Engineer: The target is a DUF4468 domain-containing protein from Niabella, with this sequence: MKKILTILTLAITTGSVFAQKAQEGRIQYKKTDQPAILITYNYPPEVVDNALKAKMADLRLTGQSNRGFLVYKNSVIPSITSSKLDYSFKTEQQGSKGNEKTTLYLLMEGSGNISGDAVVLASRAKAFLEDLSSNVTRSNTIFQIKKQEAIMVDEEKKLKTLQDAYSALDQKVKAQEKIVASQKSVLDDLKAK

The starting minibinder is: SPPDSELSPEELRARRRQQREQRITRRYFNQLMREAVRATGGAPFNFNRLLEAARALAREEMA

Structure prediction before any mutation:
Amino acid sequence: MKKILTILTLAITTGSVFAQKAQEGRIQYKKTDQPAILITYNYPPEVVDNALKAKMADLRLTGQSNRGFLVYKNSVIPSITSSKLDYSFKTEQQGSKGNEKTTLYLLMEGSGNISGDAVVLASRAKAFLEDLSSNVTRSNTIFQIKKQEAIMVDEEKKLKTLQDAYSALDQKVKAQEKIVASQKSVLDDLKAK
Amino acid sequence: SPPDSELSPEELRARRRQQREQRITRRYFNQLMREAVRATGGAPFNFNRLLEAARALAREEMA
């Protein structure tokens, strides 16, 4: 039997980001161009989204999708401030297939006093996004494992199909062998006359 | 960050200027925050927008 071995393709995407830096920028929010904190990761949007959601779940926070943003209302991100704020995140894909990058935007909204020093709020938000880089890397590993598992399932299905076909052919060969043996017996009987 | 004693005179002057700018920015941020709460009736507003405005006022004052 000829084994059909599909070369298992392990696509390991390493984001070589040793100095990803967050910065201040702008994004359309509530129909106006507003300041935001942003960072670009060298990974697809799904990887970044999953990392963010996992990080926020570690903080016991669940977001709600609203007009293209993932919103965490009245929430505490302790590394930024102990005060409750509304944190709105949005991912934007950049780059081409095979070289995807994702920019993650963060807006912070509030309605009152902030505990601590408000002037460092932006720098702490930048640090939060920069510290998220390790979570994004881990998220990518999980993403790649899931891709490889899907490939394995597909190749296992192909193998099963081929095995079934082989079994069916083997059965036909054996049946034909039996017919040949039977006809040989008939022939032998005729020659003995 | 290094302590003051490890900085050159130029570096120390820059640090002092930055510290003064931060103190002035903090004052304007608090003012803008009170105005924003009044104007919005307590609805959430973008803190970075207030911070940008406060920084601009601080730089103008220091100019």
């Amino acid at each position: 039997m000829k084994k059909i071995l599909t070369i298992l393709t392990l696509a390991i995407t390493t984001g070589s980001v040793f100095a990803q830096k967050a910065q201040e920028g702008r994004i359309q929010y509530k129909k106006t161009d507003q300041p935001a904190i942003l960072i670009t990761y060298n990974y697809p949007p799904e990887v970044v989204d999953n990392a963010l959601k996992a990080k926020m779940a570690d903080l016991r926070l669940t977001g709600q999708s609203n007009r293209g943003f993932l919103v965490y209302k009245n929430s505490v991100i302790p590394s930024i401030t102990s005060s409750k704020l509304d944190y709105s995140f949005k991912t934007e894909q950049q780059g081409s297939k095979g070289n995807e990058k994702t920019t993650l935007y963060l807006l912070m909204e509030g309605s009152g006093n902030i505990s601590g020093d408000a002037v460092v709020l932006a720098s702490r938000a930048k640090a939060f996004l920069e510290d998220l880089s390790s979570n994004v890397t881990r998220s990518n590993t999980i993403f790649q494992i899931k891709k490889q598992e899907a490939i394995m399932v597909d190749e296992e299905k192909k193998l099963k199909t081929l095995q079934d076909a082989y079994s069916a052919l083997d059965q036909k060969v054996k049946a034909q062998e039996k017919i040949v043996a039977s006809q040989k017996s008939v022939l032998d009987d005729l020659k003995a006359k | 960050s290094p302590p003051d004693s490890e900085l050159s005179p130029e570096e120390l002057r820059a640090r002092r200027r930055q510290q003064r700018e931060q103190r002035i920015t903090r004052r304007y941020f608090n003012q803008l925050m009170r105005e924003a709460v009044r104007a919005t009736g307590g609805a959430p507003f973008n803190f970075n927008r207030l911070l940008e405005a406060a920084r601009a006022l601080a730089r103008e004052e220091m100019a």

Analyst: All structures and binding outcomes here come from computed models of the complex, not from measurements.

Engineer: What does N46Y do in the binder's loop?

Analyst: Predicted binding is greatly reduced. The asparagine hydrogen-bonds to target Q34 and the backbone of target P35. Tyrosine may be too bulky there, but the variant cannot be placed reliably on the target, so its contacts are unknown. The starting sequence remains the working design.

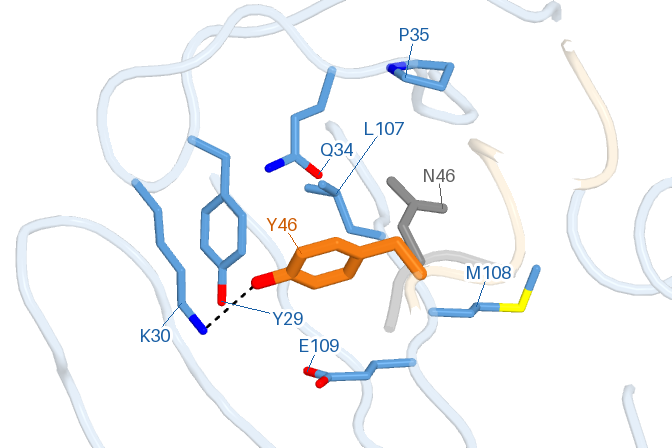
N46Y is shown near target Q34, P35 and L107, with the old side chain gray, the new one orange and target residues blue. In every panel, a dashed line is a polar contact in that particular model; the text follows the consensus of the predictions, so the two can differ.

Engineer: What about F45E, next door?

Analyst: Predicted binding is essentially unchanged. The ring's packing against target G110 and S111 goes, but the backbone hydrogen bond to G110 survives. Binder M33 and G42 pick up contacts with S111, which may compensate. The working design keeps F45.

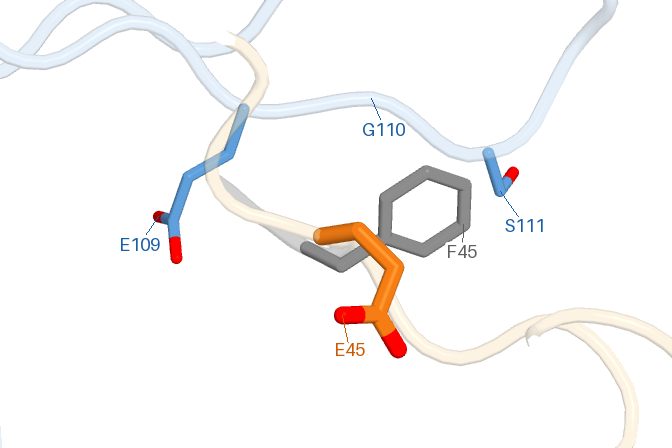
F45E is shown beside target E109, G110 and S111.

Engineer: And Q22N, in the binder's first helix?

Analyst: It is predicted to be tolerated, with no clear gain, and is not kept. Glutamine only grazes target V119, whereas the shorter asparagine rests against it. Elsewhere, added packing by binder F45 and F47 comes with losses, including binder N46's hydrogen bond to target P35.

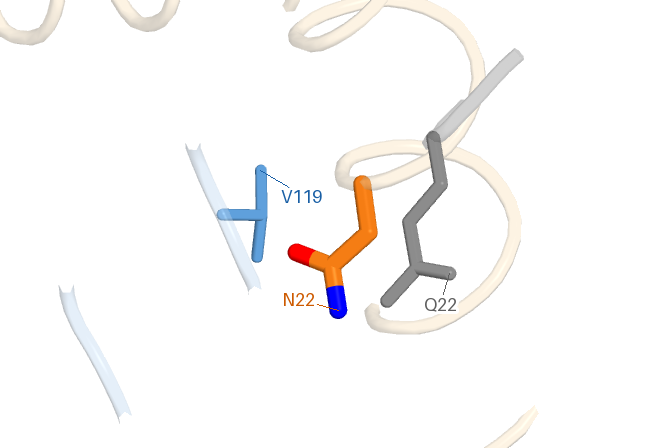
Q22N is shown with target V119.

Engineer: How does R49V fare in the second helix?

Analyst: Predicted affinity is about the same. Arginine lies against target Q34 and P35, while valine reaches only P35, suggesting that the longer reach adds little. R49 stays.

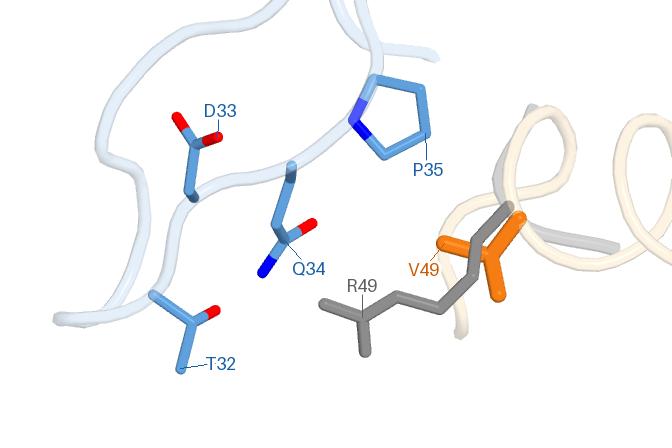
R49V is shown alongside target T32 through P35.

Engineer: What happens with Q22D?

Analyst: Predicted affinity is higher, and this becomes the working design. Aspartate settles against target V119. Binder F45 gains target I114 and binder F47 gains target M108 and A118, although binder N46 loses its hydrogen bonds. Asparagine gives similar packing without the benefit, so the negative charge may matter, but the contacts do not show how.

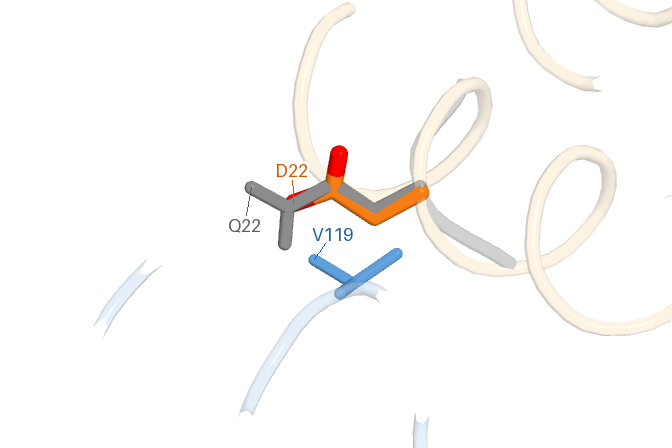
Q22D is shown near target V119, with the old binder laid onto the new pose.

Engineer: On that background, what does F45V do?

Analyst: The modelled interaction gets weaker, so F45 stays. Valine keeps the backbone hydrogen bond to target G110 but loses the ring's packing against G110 and I114. Binder F47 also slips away from target M108, A118 and A122, so the cost may lie partly in disturbing this neighbour.

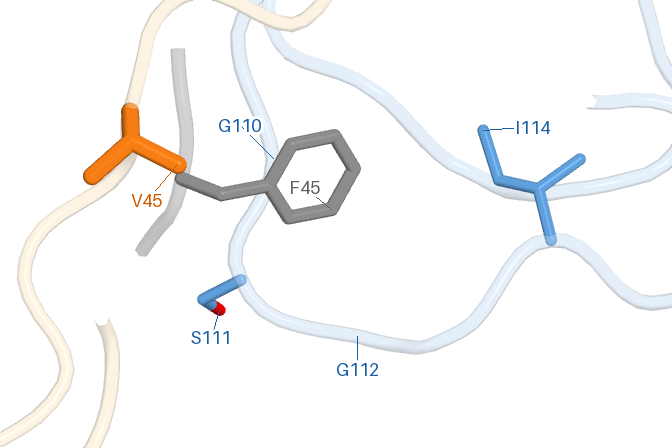
F45V is shown with target G110, S111, G112 and I114.

Engineer: And F29I, in the first helix?

Analyst: It is predicted to be severely damaging and is dropped. Binder F29 lies against A118 on a target helix. With isoleucine, no dependable arrangement of the complex emerges. A side chain branched close to the backbone may be a poor substitute for the broad ring, despite being hydrophobic too.

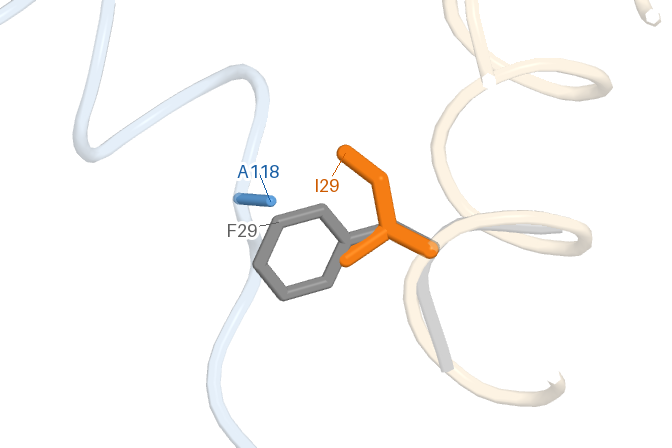
F29I is shown near target A118, with the variant laid onto the earlier design's pose.

Engineer: What about the adjacent replacement, N30D?

Analyst: Predicted binding is weaker, and N30 is retained. Asparagine just brushes target G116, while aspartate has no consistent partner, and binder R55 stops packing against target E24. These small changes hardly explain the result, though a negative charge in the vicinity of target D117 could be unfavorable.

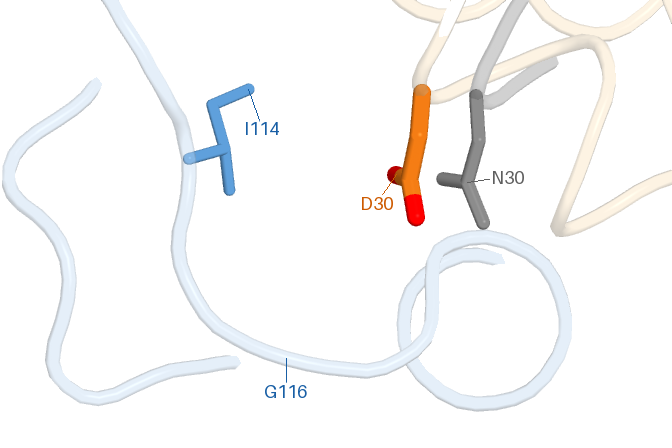
N30D is shown with target I114 and G116.

Engineer: How does R26V in the binder's first helix compare?

Analyst: Predicted binding is improved, and the replacement joins Q22D in the working design. Valine gives up arginine's salt bridge with target D117 but still sits against D117 and V119, while binder M33 gains contact with target N113. A compact nonpolar group may suit V119 better, and a salt bridge exposed to water is often worth little.

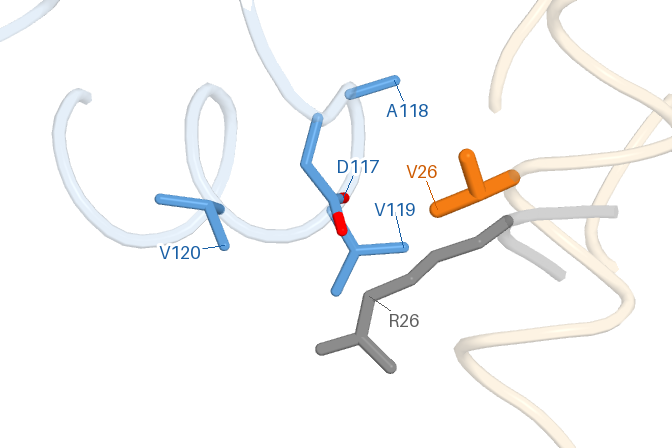
R26V is shown beside target D117, A118, V119 and V120.

Engineer: What does N48F do in the second helix?

Analyst: The modelled interaction gets stronger, and F48 is carried forward. Asparagine contacts target P35, A36 and L107 and hydrogen-bonds to the M108 backbone. Phenylalanine gives up that bond and spreads across P35, A36, I37 and M108, a nonpolar strand surface that plausibly suits a ring. Binder N46 also regains its hydrogen bonds to target Q34 and P35.

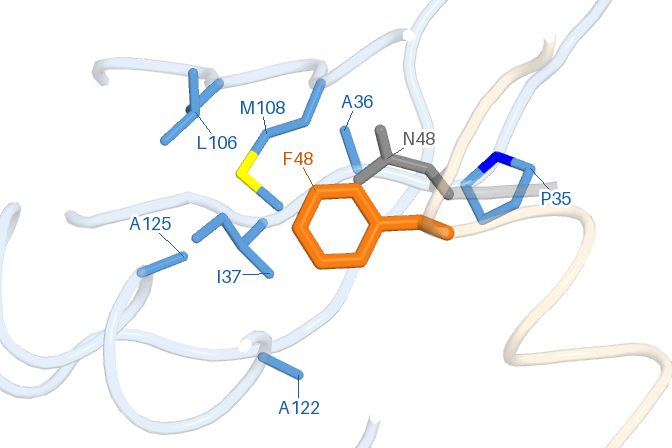
N48F is shown among target P35, A36, I37 and M108.

Engineer: And N46M, back in the loop?

Analyst: Predicted affinity is lower, so N46 stays. Methionine trades those hydrogen bonds for packing against target Y29, L107 and E109, and binder R55 loses its salt bridge to target E24. The longer side chain may shift the binder enough to outweigh its new contacts.

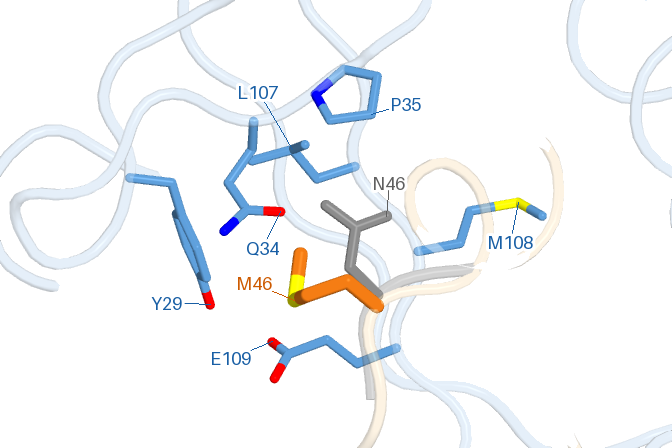
N46M is shown with target Y29, Q34, P35, L107 and E109.

Engineer: What is the effect of P44D in the same loop?

Analyst: Predicted binding is about unchanged. Like proline, aspartate rests against target E109, but it brings a negative charge close to both E109 and target D86. Any repulsion seems to cost little, perhaps because water screens it. The working design keeps proline.

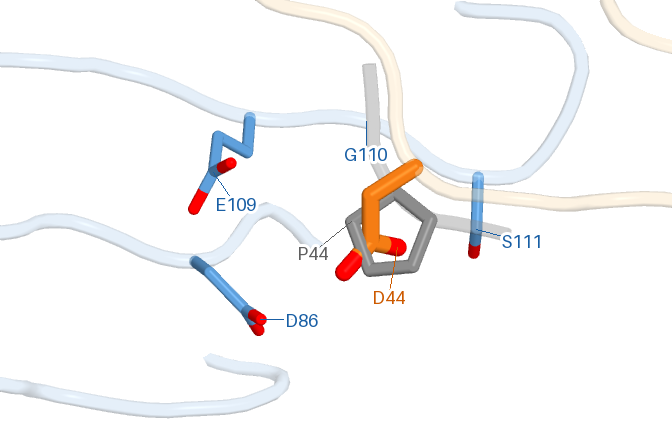
P44D is shown near target D86, E109 and G110.

Engineer: How about N46S?

Analyst: This replacement is predicted to be tolerated, though it is not adopted. Serine loses the hydrogen bonds to target Q34 and P35 and only skims Q34, M108 and E109. Those bonds therefore look dispensable, and the trouble with methionine and tyrosine is more likely their bulk.

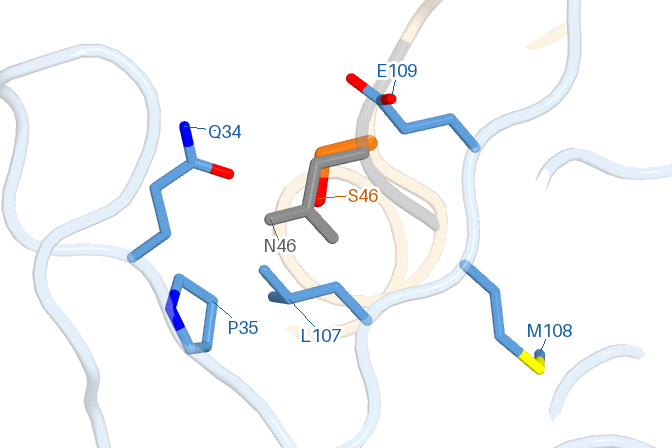
N46S is shown with target Q34, P35, M108 and E109.

Engineer: And G42D, also in the loop?

Analyst: The modelled interaction holds roughly steady. Glycine has only a glancing contact with target S111, and aspartate finds no lasting partner, which suggests a position at the edge of the interface. G42 stays.

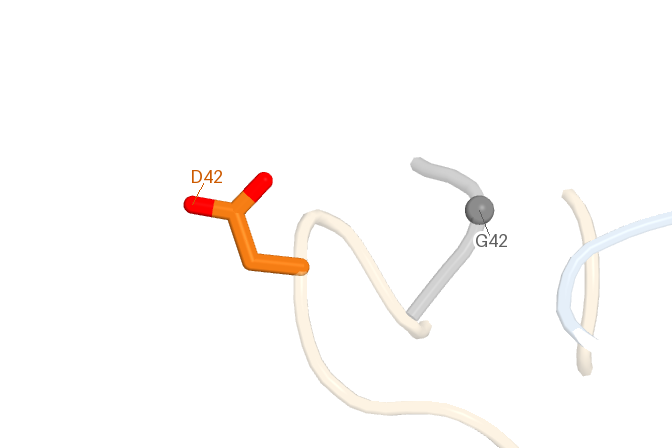
G42D is shown with the old binder laid onto the new pose and no target residue close enough to draw.

Engineer: What does F45V do now that the binder carries V26 and F48?

Analyst: Predicted binding is essentially unchanged this time, and F45 remains. Valine again keeps the backbone bond to target G110 and loses the ring's packing. Here, however, binder F47 holds its contacts, and binder M33 and G42 engage target S111. That may explain why the same replacement costs less on this background.

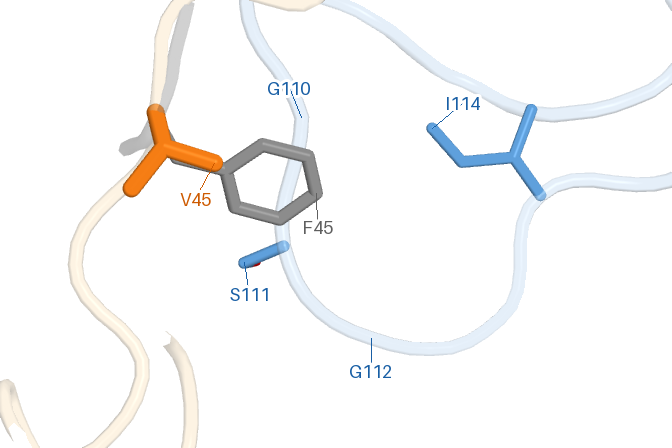
F45V is shown beside target G110, S111, G112 and I114.

Engineer: What about F29V?

Analyst: Predicted binding is reduced, and the variant is set aside. Valine still touches target A118, as phenylalanine does, so the contact alone does not explain the loss. Together with the isoleucine result, it suggests that the ring's size or shape matters, or that these branched residues sit poorly in the helix here.

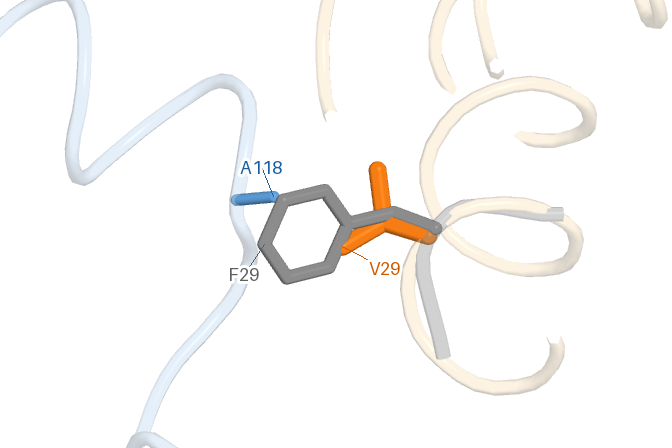
F29V is shown with target A118.

Engineer: Which design comes out best overall?

Analyst: The Q22D/R26V/N48F variant, whose predicted binding is much stronger than the starting design's. Its sequence is: SPPDSELSPEELRARRRQQREDRITVRYFNQLMREAVRATGGAPFNFFRLLEAARALAREEMA

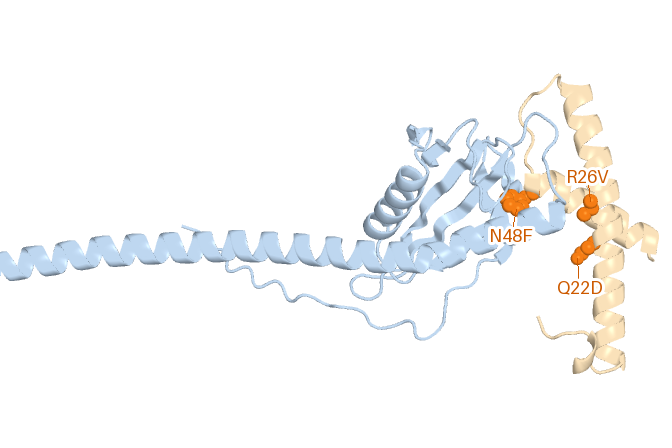
The whole final complex is shown with the target pale blue, the binder pale orange and the side chains changed by Q22D/R26V/N48F as orange spheres.

Engineer: So what does this target want from a binder?

Analyst: The predictions favor nonpolar packing across its helix and strands. Facing target D117 to V119, they favor aspartate at binder position 22, compact valine at 26 and phenylalanine at 29. Over target P35 to I37 and M108, they favor an aromatic ring at binder position 48. Binder F47 spans strand and helix, and backbone hydrogen bonds join binder positions 45 and 47 to target G110 and M108. Binder E52 and R55 add salt bridges to target R26 and E24, although no variant tests F47, E52 or R55 directly.

On the binder, position 46 is best kept small and polar, and phenylalanine is the safer choice at 45, while 42, 44 and 49 accept the replacements tried. The predictions argue against bulk at 46, isoleucine or valine at 29, and aspartate at 30.